A broad, mostly greasy face of β-strands and loops poses a problem of fit. A binder has to cover its aromatic and aliphatic side chains while accommodating the polar groups among them. The target here is a cupin domain-containing protein from Methanospirillum, and the binder is a 65-residue minibinder of two helices.

Target: MSSTLEKTTIFFPEQVVHADDMPWYSPPGWKGVFLKDLIGENQTYGKFSYHLVRVQENCEVPLHSHDTQWEWNAILGGNGTFTLDKKEISVSKGQTLVTPPGVSHIIRAGNRDIVLLAMFVPPLG

Starting binder: SKEEEFKKQLAKAVKALTKAFNKFVKILEKPVSEKEQLKFLKEFQKKLDSVDKFTKEWKELKAKQ

Folding the sequences together gives this model.
Amino acid sequence: MSSTLEKTTIFFPEQVVHADDMPWYSPPGWKGVFLKDLIGENQTYGKFSYHLVRVQENCEVPLHSHDTQWEWNAILGGNGTFTLDKKEISVSKGQTLVTPPGVSHIIRAGNRDIVLLAMFVPPLG
Amino acid sequence: SKEEEFKKQLAKAVKALTKAFNKFVKILEKPVSEKEQLKFLKEFQKKLDSVDKFTKEWKELKAKQ
């Protein structure tokens, strides 16, 4: 399963980002989780960051929180669950969730890979 | 109360940014012209600034309690 965002072009006043040129990588300890950093601090002058996230079927982004960032997650494909501060929410393509700073969450894929676009305000990093 | 007003303002700002974020996703899925995307980015950044502003004001209010 692929998202059109994996190959999209993103325009900024002084640069262009070609998503297809950005590498996928896997964070240590997050089995079955792959990230692509589309937009970062330098493109947005510290305003926000965008990351594609792919969670393989039956895998999860484990419990975590972000002390200073709001996090948006738009579901681009697949299905699964978000656990937000112990409340479990079923999610599928077309839904967007917002996690306030300091709120613990888990993102689990169901029996298909889930792909989402994560936005952080301010940037993660 | 002042606290309730800040909560409402923050919630409004987050809701507005959420709608803009959803539109940004659609723009990136079916791209518009560079000019249109840059114009959208300017408006998007104004909504980001509102969330940042009210988040800071909320934190400052809570720190005084």
């Amino acid at each position: 399963m692929s998202s059109t965002l994996e190959k999209t072009t993103i325009f900024f006043p002084e640069q262009v980002v070609h998503a297809d040129d950005m590498p996928w990588y896997s964070p240590p300890g997050w089995k079955g989780v792959f990230l692509k950093d589309l937009i970062g601090e330098n493109q947005t002058y510290g305003k926000f960051s965008y990351h594609l996230v792919r969670v393989q079927e039956n895998c999860e982004v484990p419990l975590h929180s972000h002390d200073t960032q709001w996090e948006w997650n738009a579901i681009l494909g697949g299905n699964g669950t978000f656990t937000l501060d112990k409340k479990e929410i079923s999610v599928s393509k077309g839904q967007t969730l917002v996690t306030p700073p300091g709120v613990s969450h888990i993102i689990r894929a169901g029996n298909r890979d889930i792909v989402l676009l994560a936005m952080f305000v301010p940037p993660l990093g | 109360s002042k606290e309730e007003e800040f909560k409402k303002q923050l919630a409004k700002a987050v809701k507005a940014l959420t709608k803009a974020f959803n539109k940004f996703v659609k723009i990136l899925e079916k791209p518009v012209s560079e000019k249109e995307q840059l114009k959208f980015l300017k408006e998007f950044q104004k909504k980001l600034d509102s969330v940042d502003k009210f988040t800071k004001e909320w934190k400052e209010l809570k720190a005084k309690q």

All structures and effects described here are computed from models of the interface, not measured. Each mutant is built on and compared with the template, the best design so far. Swaps always refer to the binder, whose first helix initially crosses target W70, W72 and Y50 while its second runs over target F11, F12 and F48.

Binding to the target under L17K+F24L+E29Y+E34R is predicted to be severely impaired. In helix 1, K17 keeps target W72 but loses M119, the smaller L24 still touches target F48 and Y50, and Y29 adds target T4. In helix 2, R34 stays on target F11. Most contacts survive, so they do not explain a loss this large.

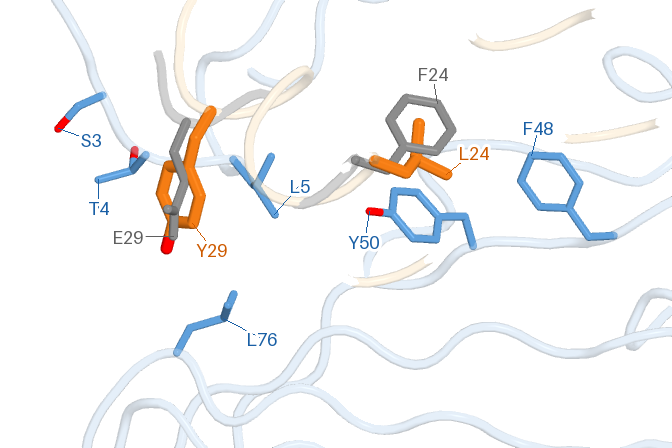
E29Y and F24L near target L5, F48 and Y50, with old side chains gray, new ones orange and target residues blue. Throughout, dashed lines are the polar contacts of just the one model drawn; a bond that most other predictions lack is treated as absent in the text.

The modelled outcome of L28M+Q45R+L48Y+D49L is a greatly destabilized complex. Late in helix 1, M28 gives up leucine's contacts with target I10 and Y50. In helix 2, Y48 hydrogen-bonds to the backbone of target K47, but L49 forfeits the salt bridge to that lysine and R45 brings a positive charge close. Repulsion plausibly contributes.

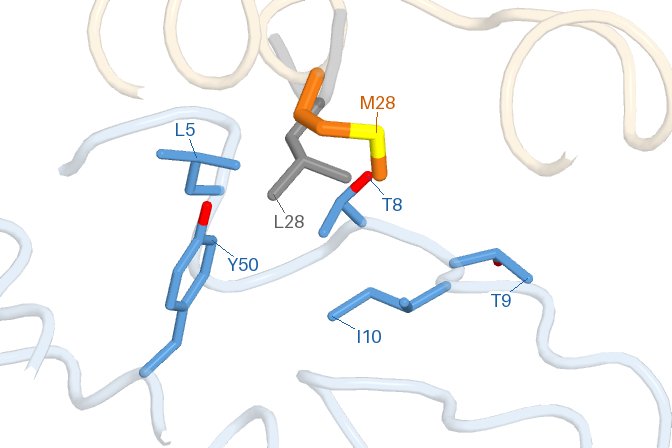
L28M among target L5, T8, I10 and Y50.

When L17Q+V25I+L28M+L38N is introduced into the template, predicted binding weakens. I25 reaches target L117, but Q17 loses target M119 and M28 loses target L5 and Y50. In helix 2, L38 covered target F11, F12 and P13, whereas the small, polar N38 only grazes F11. Thinner hydrophobic cover is a likely cause.

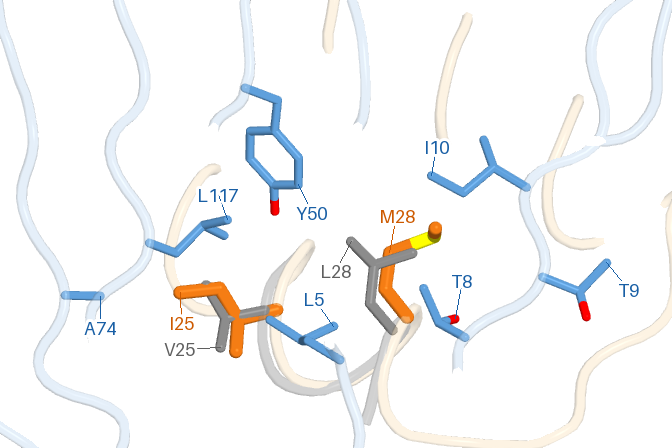
L28M and V25I near target L5, I10, Y50 and L117.

Following L17M+L28R+Q37Y+D52F, the binder is expected to bind much less tightly. Its pose shifts: R28 leaves target L5 and Y50 and bonds to the F11 backbone, previously the partner of binder Q37, while Y37 moves to target F12, P13 and Q43. F52 finds target V121 and P122, and M17 keeps only target W72. The new contacts apparently cannot replace the original fit.

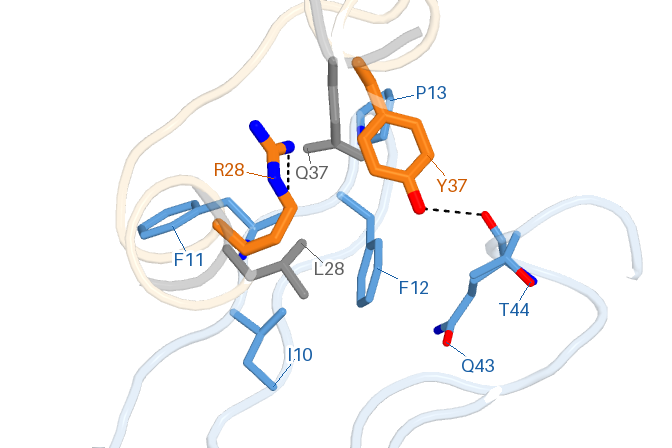
L28R and Q37Y near target I10, F11, F12 and Q43, with the old binder laid onto the new pose.

Binding under E29W+E34D+L38Q+F44I is predicted to be badly impaired. The original residues touched target L5, the F11–P13 stretch, F48 and M119. The mutant cannot be placed reliably, so its contacts offer no explanation.

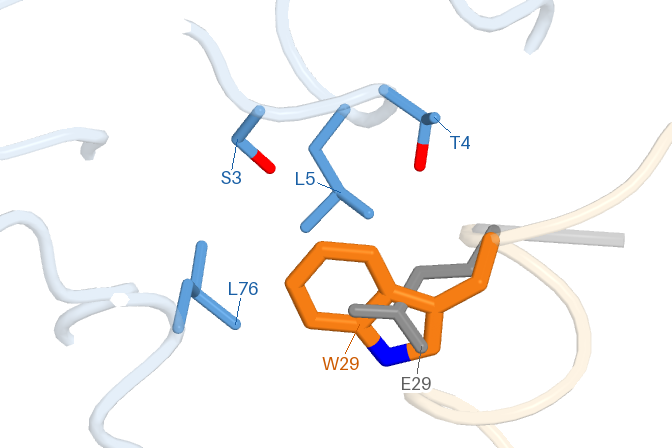
E29W near target T4, L5 and L76, with the mutant laid onto the earlier pose.

The computed outcome of F21N+D52T is a more stable complex. In the middle of helix 1, F21 touched target Y50, W72, A74, T96, L117 and M119. N21 keeps M119 and hydrogen-bonds to Y50, so a compact polar group may suit this spot better than a ring. T52, like the aspartate before it, only brushes target V121, though removing a charge could also matter. This mutant becomes the template.

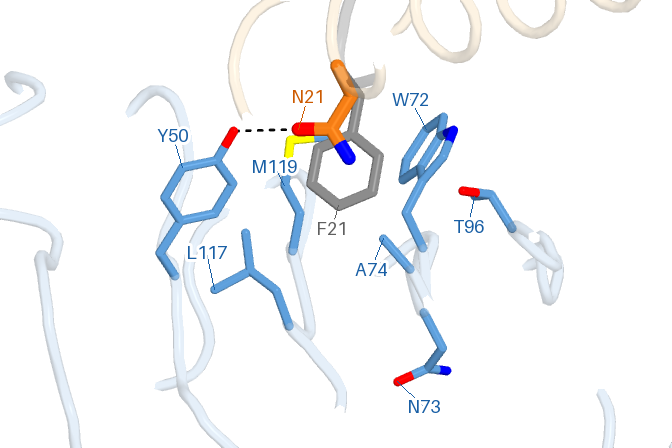
F21N among target Y50, W72, L117 and M119.

When L10Y+L17F+E34L+L41Y is introduced, modelled binding is greatly weakened. Y10 adds a hydrogen bond to target W70, Y41 adds target F48, and F17 and L34 keep their partners. However, binder N21 loses target M119, and binder L38 loses target F11 and F12. Three new rings may crowd their neighbors off the surface.

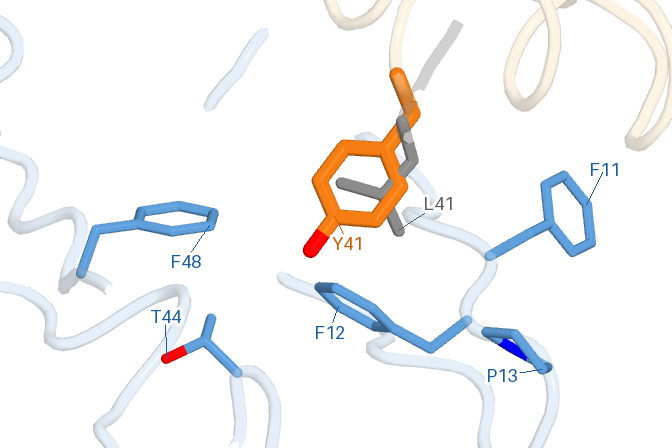
L41Y near target F11, F12 and F48.

Following V25I+Q45I, the binder is expected to bind about as tightly as the template. The longer I25 settles against target L117, which valine hardly reached, and I45 lies against target K47 as glutamine did. Neither swap is kept at this stage.

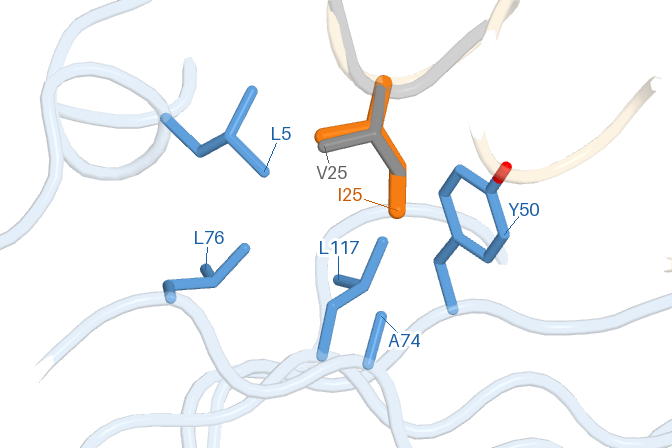
V25I near target L5, L76 and L117.

Binding under E34K+K59R is predicted to be preserved. K34 rests on target F11 despite the charge reversal, suggesting that the contact relies on the side chain's carbon stem. Late in helix 2, R59 gains a hydrogen bond to the backbone of target T68, with no evident benefit.

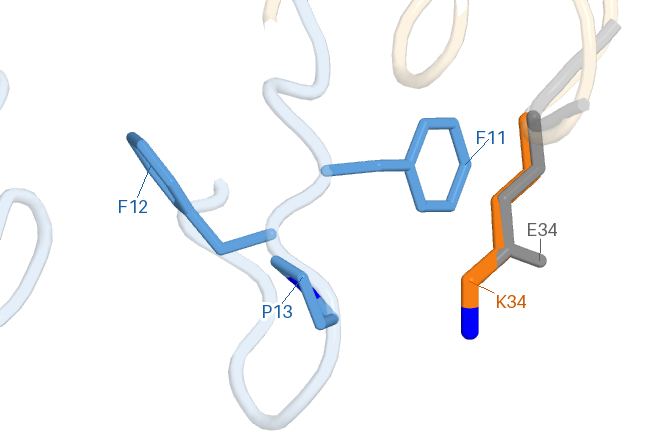
E34K beside target F11, F12 and P13.

The modelled outcome of N22D+V25T is a destabilized complex. D22 retains the hydrogen bond to target T96 and T25 touches target L117, while binder Q45 loses target K47. Both swaps make helix 1 more polar near a greasy patch, so the cost of shedding water may be responsible.

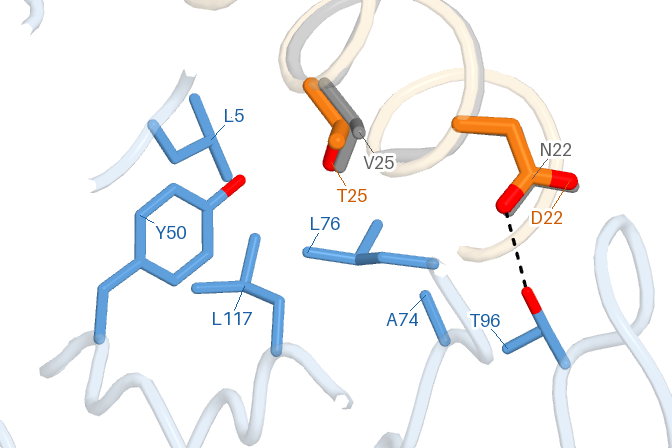
V25T and N22D near target L76, T96 and L117.

When V25I+F44L+Q45I+L48A is introduced, predicted binding improves. I25 touches target L5 and L117. In helix 2, L44 adds target Y50 to F48 and M119, A48 adds target K47 to F48 and V121, and I45 spreads over target T44, Y45, K47 and F48. V25I+Q45I alone was neutral, so shrinking binder positions 44 and 48 probably lets the helix sit closer, perhaps in cooperation with the isoleucines. All four swaps enter the template.

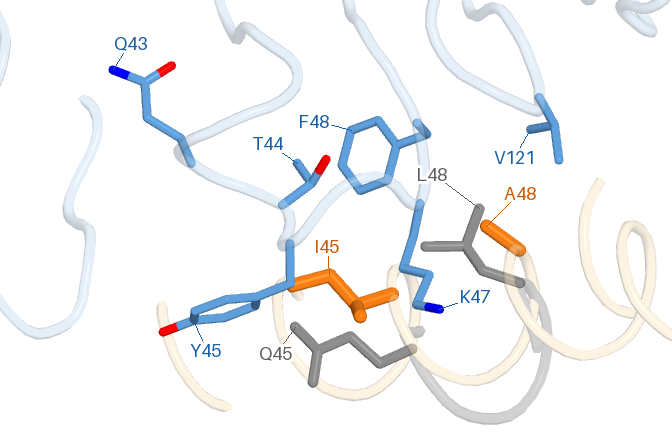
Q45I and L48A near target T44, Y45, K47, F48 and V121.

Following V32A+E34K, the binder is expected to hold the target about as tightly as before. In the loop between the helices, A32 gains target T9 and F11, and K34 stays on F11. Binder Q37 and L38 stop packing against that ring, so gains and losses may cancel.

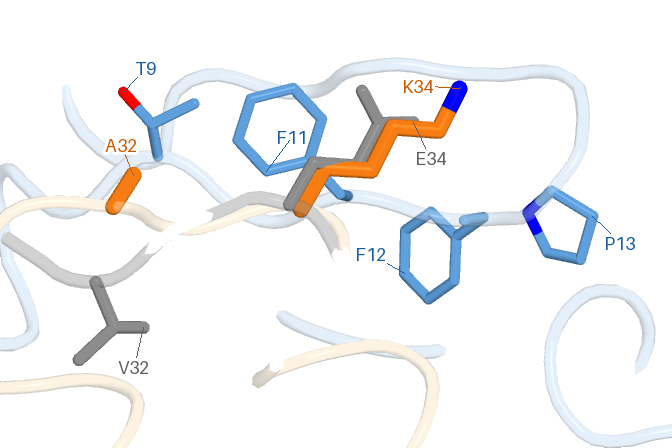
E34K and V32A near target T9 and F11.

Binding under L17N+N21Y+E29P+E34W is predicted to be impaired. Y21 recovers the broad contacts of F21 and bonds to the backbone of target A74 and L117, but gives up the hydrogen bond to target Y50. W34 adds target F12 and V16, N17 loses target M119, and P29 stays on target L5. A ring at 21 or a proline in the helix could be costly, though neither is tested alone.

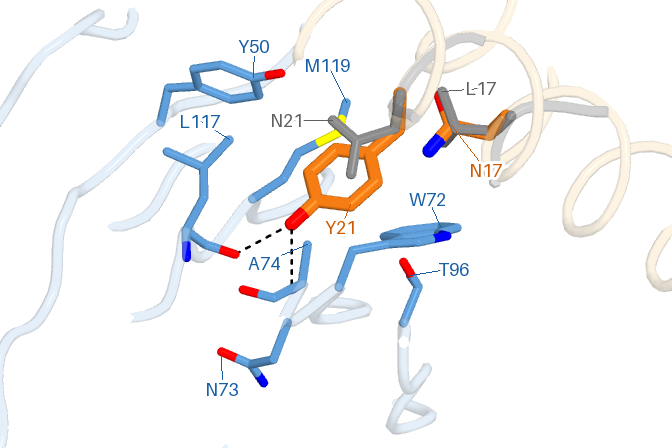
N21Y and L17N near target Y50, W72, A74 and M119.

The computed outcome of E34K+E36I is an essentially unchanged complex. K34 adds a hydrogen bond to the backbone of target P13, perhaps offset by binder L38 losing target F11. Position 36 in helix 2 makes no lasting contact with either side chain.

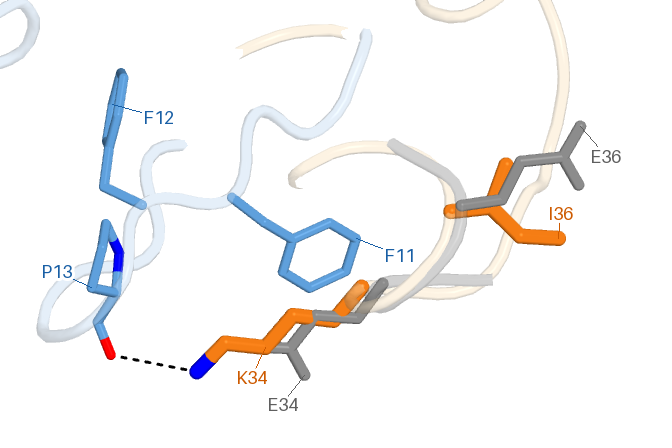
E34K and E36I, with target F11, F12 and P13.

When A16L+E34K is introduced, modelled binding stays much the same. K34 again bonds to target P13 as binder L38 loses target F11. Position 16 in helix 1 stays clear of the target, so its added bulk has nothing to cover.

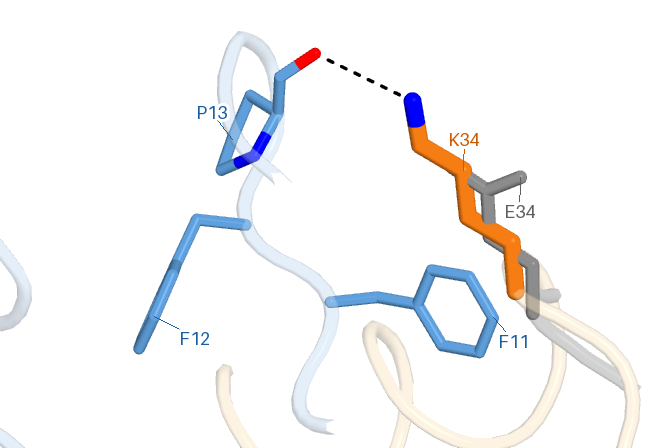
E34K near target F11, F12 and P13.

Following L17A+E34K, the binder is expected to bind about as tightly as the template. K34 repeats the same exchange. A17 keeps target W72 and loses M119, while binder V51 gains W72, possibly compensating for the smaller side chain.

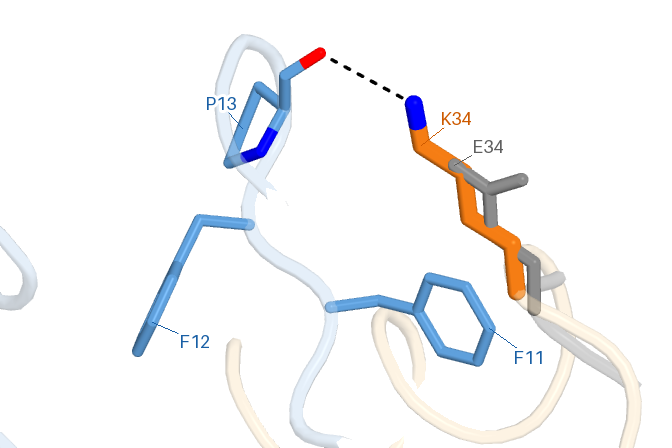
E34K alongside target F11, F12 and P13.

Binding under L17A+E36I is predicted to be preserved. A17 again loses target M119 as binder V51 reaches target W72, and I36 stays off the interface. The contact between position 17 and M119 thus seems dispensable here, making it a weak explanation for earlier losses.

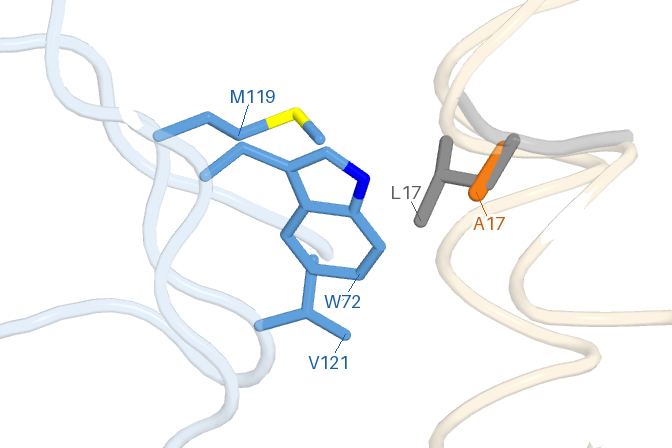
L17A near target W72, M119 and V121.

The best design carries F21N+V25I+F44L+Q45I+L48A+D52T. It has a confidently modelled interface and is predicted to bind more tightly than the starting binder.

Final binder: SKEEEFKKQLAKAVKALTKANNKFIKILEKPVSEKEQLKFLKELIKKADSVTKFTKEWKELKAKQ

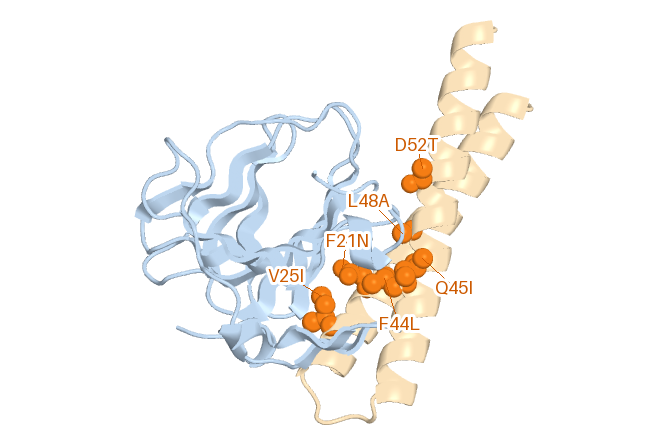
The whole final complex, with the target pale blue, the binder pale orange and side chains that differ from the start as orange spheres.

For this target, the predictions favor close aliphatic packing with a few well-placed polar groups. In helix 1, binder L10 and V14 cover target W70, F24 meets target Y50, and I25 and L28 gather around target L5, with L28 also reaching I10 and Y50. Small polar side chains at binder 18, 21 and 22 hydrogen-bond to target W72, Y50 and T96, respectively. In helix 2, the favored arrangement has Q37 bonding to the target backbone, L38 and L41 over target F12, the compact L44, I45 and A48 around target F48, and an acid at 49 facing target K47.

Binder positions 16 and 36 tolerate added hydrophobic bulk, 17 accepts alanine and 34 accepts either charge. The predictions argue against piling in aromatic rings, placing positive charge near target K47, replacing L28, putting polar residues at 25 or 38, and charging position 22, although each warning comes from swaps made in combination.